Fitting an antibody to a PepSY domain

A lysine set among glutamates marks the site on this target, a PepSY domain-containing protein from Cardiobacterium, whose strands mix acidic side chains with patches of valine and leucine. The structures and binding effects described here are computed estimates, and only experiments could confirm them.

Target sequence: MRKILLSTLAAALTAGAAFAEVPLKALQDLPKDAYIPAGVTFIEGADDETGGVDFTVQSSGKLADIAADIQAKAQERGWTEAANEVGEDSAKFEYKKMNGNELEYSINYVLLPEGGKTQIEVVFLDERK

Starting antibody Fv: VH: QVQLVQSGAEVRKPGASTKVSCKASGYRFFMYYIHWVRQAPGQGLEWMGIIEIVFGKTTYAQKLQGRVTMTRDTSTSTVYMELSSLRSEDTAVYYCARSGAPTVSYSYSFGYWGQGTLVTVSS VL: QSVLTQPSSVSGTPGQRVTISCSGSSSNIGSNIVNWYQQLPGTAPKLLIYGNNKRPSGVPDRFSGSKSGTSASLAISGLQSEDEADYYCAAFDGSTSSLVFGGGTKLTVL

Modelled complex:
């Protein structure tokens, strides 16, 4: 019984740490290098070490205007564009921040319509960590 | 919590087709990519292809070109893999797995996997 | 005939350190990140090492990865009986625009 209890505690600690998501609660919890358009509402987010930090914000702005803003900011920050697709009601942008030949981080945006607003879904992966 | 739940085991005859589903939950379906990976009995892992969810774009392993089709249904958060013209060497466990975008230096880390679907091809 | 070459088997006793090699080429390991997967019998693979040398939360620090040139290595120190599994390296191959895996290494704990 006593040895089994110690083994159970060790196993529980080991099992409870793998691939766990840590919820984010507000805009201030988001990665500092992740550009977020002004005036958005925070919806949700999580820190998933193997999938990066993902979060969702919402804007009352038009999808096309938000897409143009993100593209302009990406150019200003010197991000390398890896994917750029704009459809009728959606858009997808994938960017990398390089330091020489080293990847520092990637940030990907998906823009979708949501109840008359624009939902902005973001995945940030920090390769420096 | 992220989950990928696959359809049940199948038995097929040579020349038939199989279509395996992978239902995603616990994350924003549009943010990530789904891969399919198979494993023949007693053998290693073999990559089959990747599907991008927003626009449905796919890339398949060269040896499977013309026989494999990957699709998604965004209303049910489900990805499908269909393999046609089945042969006995297609007997395998088929896995779906989630990755981040290829922009991560083509790292393709698979932190979340489906439970696997055994497809048996026998006469 | 795996694109990435691994030994078919490796063995050790509890407490020992073992290494598993993964040999590739300039179009895969030489240019791209290496990940490692652990597969226990009858289960799906589990991500063990990503980004060449990083551990997901919950993977013990006795597992470590490294990469040099066109080769990668997984090291397991303080070997335990529950480490008995199959281990796979993986990398993107730019010449075929495909993910490639090693043939797998069966680790036996004696």
């Amino acid at each position: 019984m006593r040895k089994i209890l110690l083994s159970t505690l060790a196993a529980a600690l080991t099992a409870g740490a793998a691939f766990a998501e840590v919820p984010l609660k507000a805009l201030q919890d988001l990665p500092k290098d992740a550009y977020i358009p002004a005036g958005v509402t925070f919806i949700e987010g999580a820190d998933d070490e193997t999938g990066g930090v993902d979060f969702t914000v919402q804007s009352s702005g038009k999808l096309a205007d938000i897409a143009a803003d993100i593209q302009a900011k990406a150019q200003e920050r010197g991000w390398t564009e890896a994917a750029n697709e704009v459809g009728e009601d959606s858009a997808k942008f994938e960017y990398k921040k390089m330091n020489g030949n080293e990847l520092e981080y990637s940030i990907n945006y998906v823009l979708l319509p949501e109840g008359g607003k624009t939902q902005i879904e973001v995945v940030f992966l920090d390769e420096r960590k | 919590q992220v989950q990928l739940v696959q359809s049940g085991a199948e038995v097929r005859k040579p020349g038939a087709s199989t279509k395996v589903s992978c239902k995603a939950s616990g994350y924003r379906f549009f943010m990530y990519y789904i891969h399919w990976v198979r494993q023949a009995p007693g053998q290693g892992l073999e990559w089959m292809g990747i599907i991008e969810i927003v626009f449905g774009k796919t890339t398949y392993a060269q040896k499977l070109q013309g026989r494999v089709t990957m699709t998604r249904d965004t209303s049910t958060s489900t990805v499908y893999m269909e393999l046609s013209s089945l042969r006995s060497e297609d007997t395998a466990v088929y896995y779906c797995a989630r990755s981040g975008a290829p922009t991560v230096s083509y790292s393709y880390s698979f932190g979340y996997w489906g439970q696997g679907t055994l497809v048996t091809v026998s006469s | 005939q795996s694109v990435l070459t691994q030994p078919s088997s490796v063995s050790g006793t509890p407490g020992q350190r073992v290494t598993i090699s993964c040999s590739g080429s300039s179009s895969n390991i030489g240019s791209n990140i290496v990940n490692w997967y652990q597969q226990l019998p009858g289960t799906a693979p589990k991500l063990l090492i990503y980004g060449n040398n990083k551990r997901p939360s919950g993977v013990p620090d006795r597992f470590s990865g490294s990469k040099s040139g066109t080769s990668a290595s997984l090291a397991i120190s303080g070997l335990q009986s529950e480490d008995e599994a199959d281990y796979y390296c993986a990398a993107f191959d730019g010449s075929t625009s495909s993910l490639v895996f090693g043939g797998g290494t069966k680790l036996t704990v004696l």

Numbering runs sequentially along each chain. Heavy-chain CDR-H1 lies over the target's D54, E121 and V123, CDR-H2 meets its E85 and K92, and CDR-H3 reaches its L125. Each mutant is made from the working design, the best so far, and compared with it.

What happens with E to Q at heavy-chain position 52, together with Y to H at light-chain position 50? Computed binding drops sharply. The CDR-H2 glutamate forms a salt bridge with target K92; glutamine stays against that lysine and hydrogen-bonds to target E85, but lacks the charge. The framework tyrosine only grazes target E49, and histidine makes no lasting contact. The antibody also shifts. Losing the charge pair may matter, but neither mutation is tested alone.

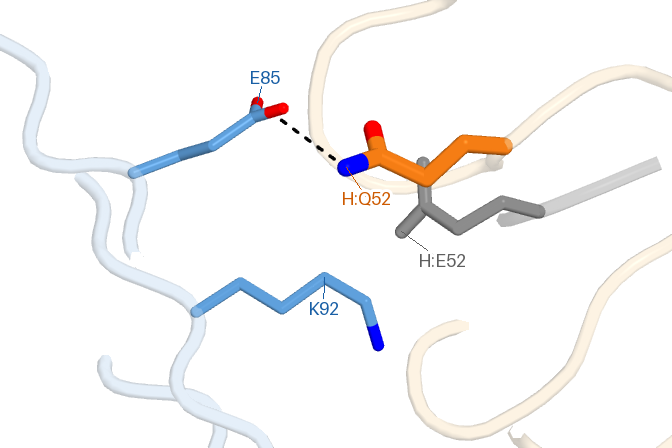
Heavy-chain E to Q at position 52 near target E85 and K92, with the old side chain gray, the new one orange and target residues blue. Dashes in these pictures mark polar contacts in a single prediction; the description keeps to bonds found in a majority of the models.

Does M to R at heavy-chain position 31 help? The mutant is predicted to bind worse. Methionine in CDR-H1 rests against target D54, E121, V122 and V123. Arginine adds a salt bridge to target E121 and a hydrogen bond to T56, but leaves V122 as the antibody moves. A charge may be costly to bury in this partly nonpolar spot.

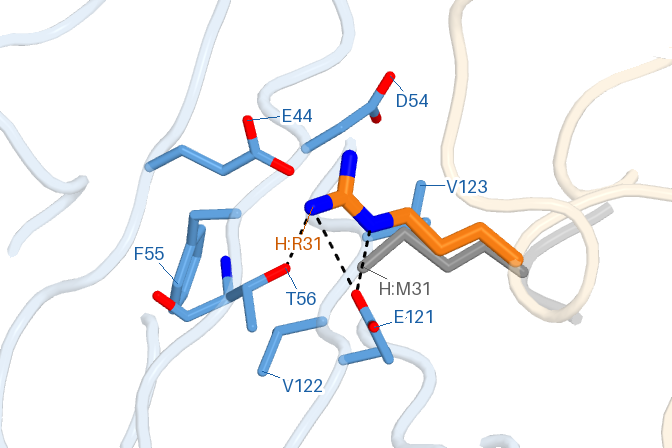
Heavy-chain M to R at position 31, with target D54, T56, E121 and V123.

How about G to Q at heavy-chain position 26? It is expected to hurt. This CDR-H1 glycine only brushes target E21, and glutamine does no more with target E114 and E121. In the altered pose, heavy-chain Y27 gains packing, while heavy-chain R28 loses its salt bridge to target E44 and its hold on T56. The loop may rely on glycine's flexible backbone.

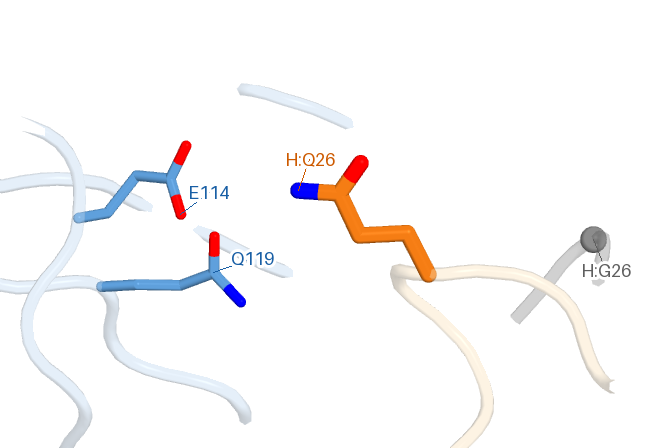
Heavy-chain G to Q at position 26 near target E114 and Q119, with the old binder overlaid on the new pose.

What follows from F to H at heavy-chain position 55? The mutant scores far below the working design. The CDR-H2 phenylalanine lies across target E85, G87 and A91. Histidine hydrogen-bonds to target E85 and S90, but packs only against E85, and the pose changes. The new bonds apparently cannot replace a broad nonpolar face.

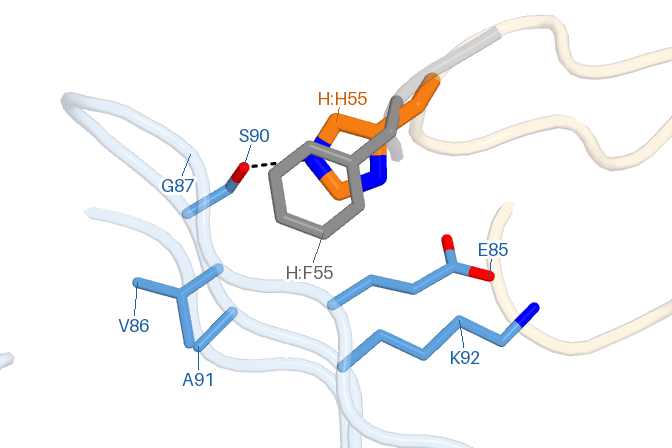
Heavy-chain F to H at position 55, with target E85, G87, S90 and A91.

What do V to A at heavy-chain position 54 and S to A at heavy-chain position 105 do together? Computed binding goes down. The CDR-H2 valine touches target K92 and V110, whereas the shorter alanine reaches only V110. Position 105, in CDR-H3, has only marginal contact either way, and the antibody resettles. Lost packing against the lysine is a plausible cause, though the two mutations cannot be separated.

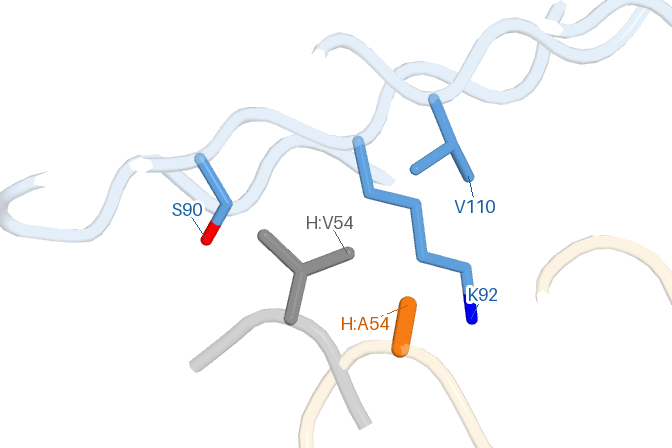
Heavy-chain V to A at position 54, with target S90, K92 and V110.

How does Y to S at heavy-chain position 32 fare? The mutant is predicted to bind much more weakly. This CDR-H1 tyrosine hydrogen-bonds to target D54 and leans on V123. Serine holds neither, and the pose shifts. The hydroxyl probably needs the ring to carry it as far as the aspartate.

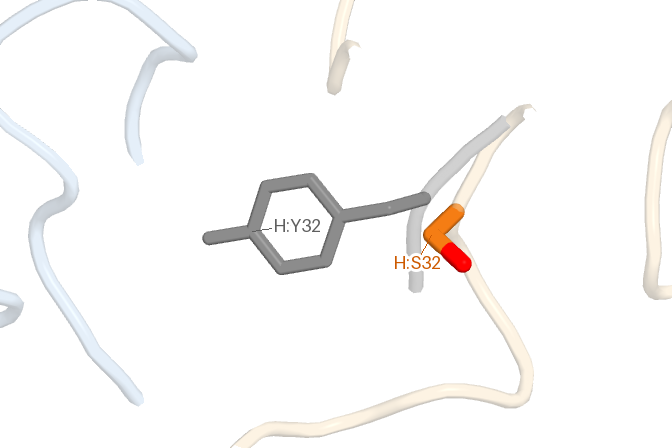
Heavy-chain Y to S at position 32, with the old binder overlaid on the new pose and no target residue close enough to draw.

What about F to I at heavy-chain position 55? It is expected to hurt badly. Isoleucine keeps the contact with target E85 but gives up G87 and A91, and the antibody moves. Taken with the histidine result, this suggests that the spot needs a side chain that is large and flat as well as nonpolar.

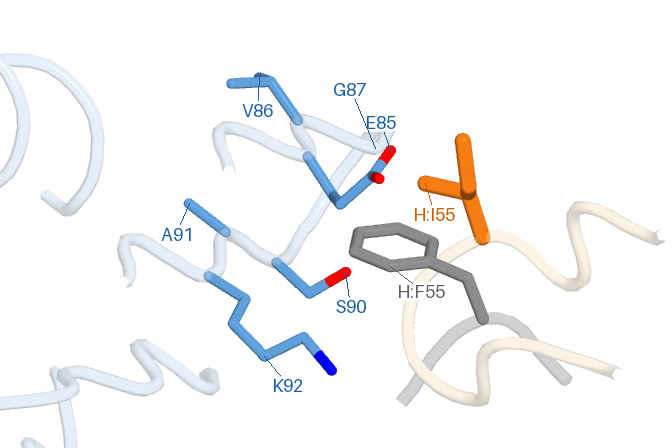
Heavy-chain F to I at position 55, with target E85, G87 and A91.

What is the effect of G to Y at heavy-chain position 100? Computed binding goes up. The CDR-H3 glycine has no stable contact, whereas tyrosine hydrogen-bonds to target D48 and T50 and lays its ring against V123 and L125. It seems to fill vacant space with chemistry suited to both the polar and the nonpolar side. Light-chain P56 and S57 also gain contacts with target E49, though light-chain L47 leaves target F19. This mutant becomes the working design.

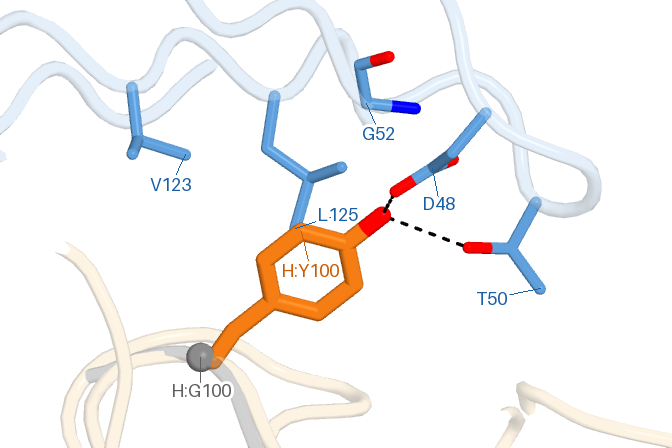
Heavy-chain G to Y at position 100, with target D48, T50, V123 and L125.

What results from Y to D at heavy-chain position 32 with Y to R at light-chain position 50? The pair is predicted to bind far worse. Aspartate loses the tyrosine's contacts with target D54 and V123, and would bring negative charge toward an acidic patch. The light-chain arginine keeps a hydrogen bond to the backbone of target T50, trading packing there for a salt bridge to E127. The pose shifts. The earlier serine result makes position 32 the likelier cause, without clearing the arginine.

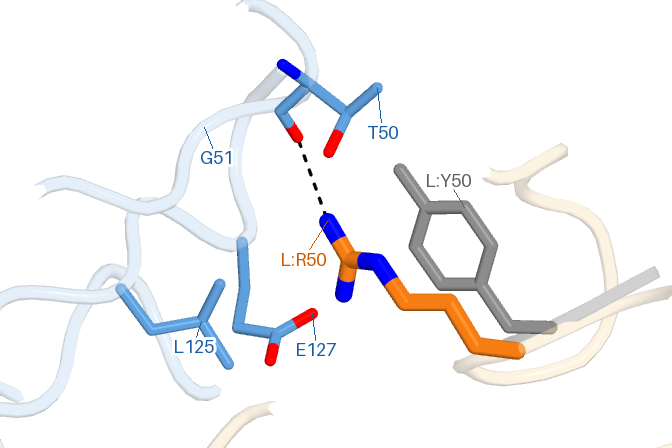
Light-chain Y to R at position 50, with target T50, G51, L125 and E127.

Does A to S at heavy-chain position 101 make a difference? Computed binding stays about level. The CDR-H3 alanine skims target E94 and N108, and serine forms a hydrogen bond to E94. Meanwhile heavy-chain Y106 loses contact with target E127, which may offset the gain. The mutation is not kept.

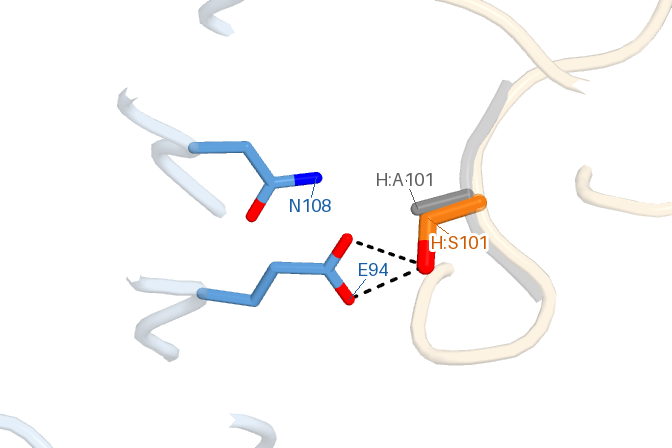
Heavy-chain A to S at position 101, with target E94 and N108.

How do R to H at heavy-chain position 98 and T to D at heavy-chain position 103 perform? The mutant scores below the working design. Both lie in CDR-H3. The arginine, by now only loosely touching target E21 and D48, gives way to a histidine with no persistent contact. The threonine packs against target A82 and hydrogen-bonds to E94; aspartate instead pairs with target K96 but puts a like charge beside E94. The antibody shifts, and repulsion may contribute, although either mutation could be responsible.

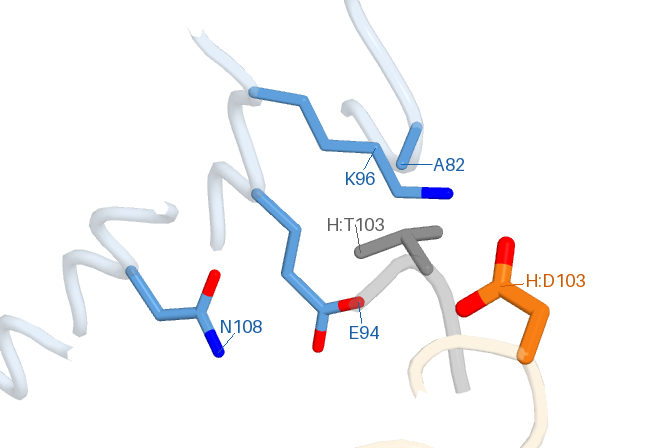
Heavy-chain T to D at position 103, with target A82, E94 and K96.

What comes of Y to N at heavy-chain position 32 plus F to L at heavy-chain position 55? Computed binding falls steeply. Asparagine loses target D54 and V123, while leucine retains target E85 but not G87, and the pose changes. Their shares are unknown, but the result fits the earlier losses on replacing either ring alone.

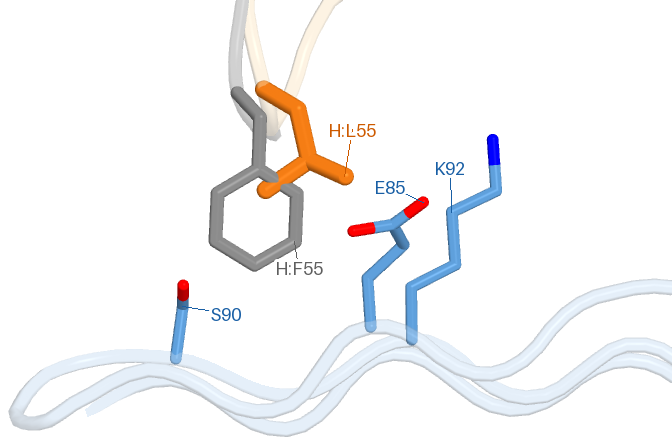
Heavy-chain F to L at position 55 near target E85, S90 and K92, with the old binder overlaid on the new pose.

What happens when A to S at heavy-chain position 101 is paired with V to T at heavy-chain position 104? The mutant is predicted to bind more tightly. Serine again hydrogen-bonds to target E94. Threonine, shaped much like valine, keeps the packing against target L125 while losing S106, and neighboring heavy-chain T103 gains a backbone hydrogen bond to target K96. Since serine alone changes little, threonine appears to contribute, by itself or with the serine, perhaps by adjusting how CDR-H3 sits. Both mutations enter the working design.

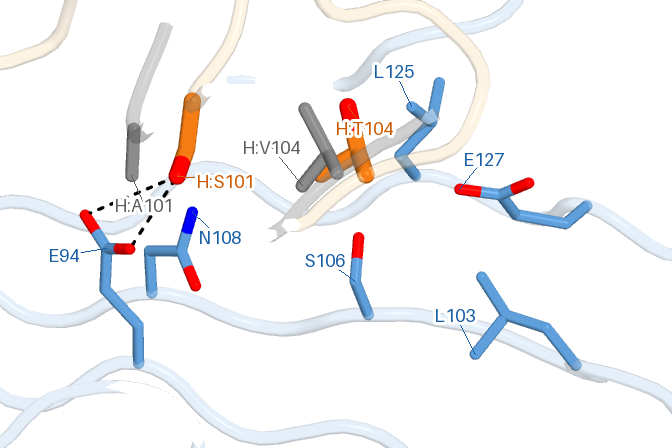
Heavy-chain V to T at position 104 and A to S at position 101, with target E94, S106, N108 and L125.

How does T to S at heavy-chain position 103 compare? It scores about even with the working design. Serine preserves the hydrogen bond to target E94 but drops the packing against A82 and the backbone bond to K96. Heavy-chain Y112 and light-chain S57 also lose hydrogen bonds to target E49. These contacts appear dispensable here, but with no predicted gain, threonine stays.

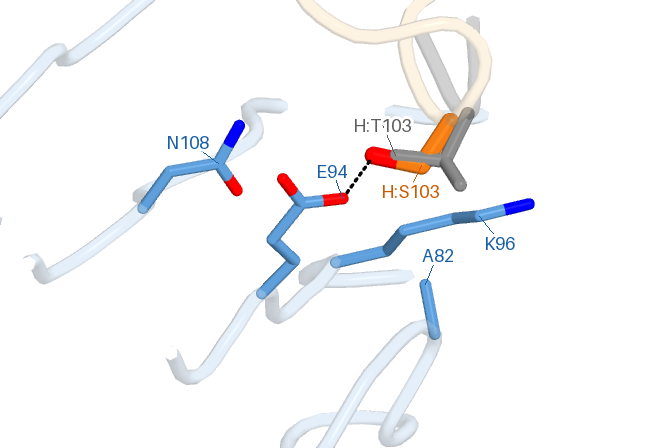
Heavy-chain T to S at position 103, with target A82, E94 and K96.

What about F to Y at heavy-chain position 30, combined with T to S at heavy-chain position 103? Predicted binding is essentially unchanged. Either ring at this CDR-H1 position rests on target L112, and the added hydroxyl finds no partner. Serine again keeps only the bond to target E94. Neither mutation is carried forward.

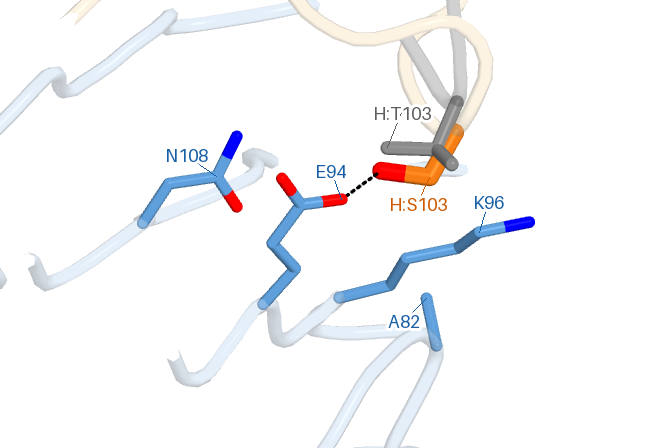
Heavy-chain T to S at position 103, shown with target A82, E94, K96 and N108.

The best design overall carries three heavy-chain mutations: G to Y at position 100, A to S at position 101 and V to T at position 104. It is predicted to bind better than the starting antibody, and its interface is modelled with confidence.

Final antibody Fv: VH: QVQLVQSGAEVRKPGASTKVSCKASGYRFFMYYIHWVRQAPGQGLEWMGIIEIVFGKTTYAQKLQGRVTMTRDTSTSTVYMELSSLRSEDTAVYYCARSYSPTTSYSYSFGYWGQGTLVTVSS VL: QSVLTQPSSVSGTPGQRVTISCSGSSSNIGSNIVNWYQQLPGTAPKLLIYGNNKRPSGVPDRFSGSKSGTSASLAISGLQSEDEADYYCAAFDGSTSSLVFGGGTKLTVL

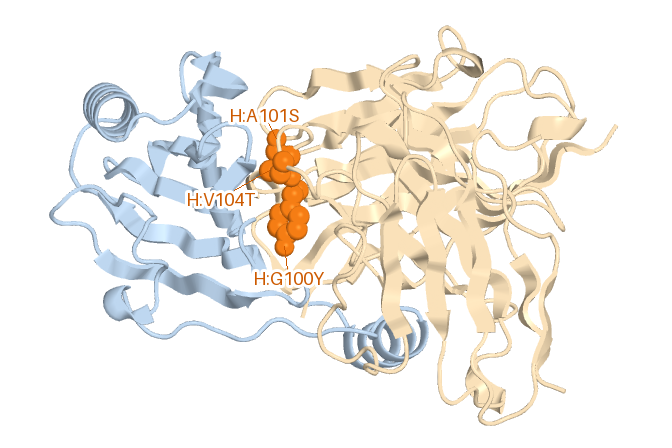
The whole final complex, with the target pale blue, the binder pale orange and the side chains that differ from the start as orange spheres.

The predictions favor large aromatic side chains at three heavy-chain positions: tyrosine at 32 for target D54, phenylalanine at 55 across target E85 and G87, and tyrosine at 100 linking target D48 and T50 with V123 and L125. Around them, they favor heavy-chain G26 and M31, small hydroxyl side chains at 101 and 103 facing target E94, and threonine at 104 against target L125. Heavy-chain position 30 accepts phenylalanine or tyrosine. Heavy-chain R28 and K57 pair with target glutamates in the final model but are never varied, while the case for keeping heavy-chain E52 and V54 beside target K92 rests on double mutants.

The predictions argue against smaller side chains at heavy-chain positions 32 and 55 and, less firmly, against an acid beside target E94. They also discourage adding charge just to make a salt bridge, since each mutant that does so here shifts the pose and is predicted to bind worse.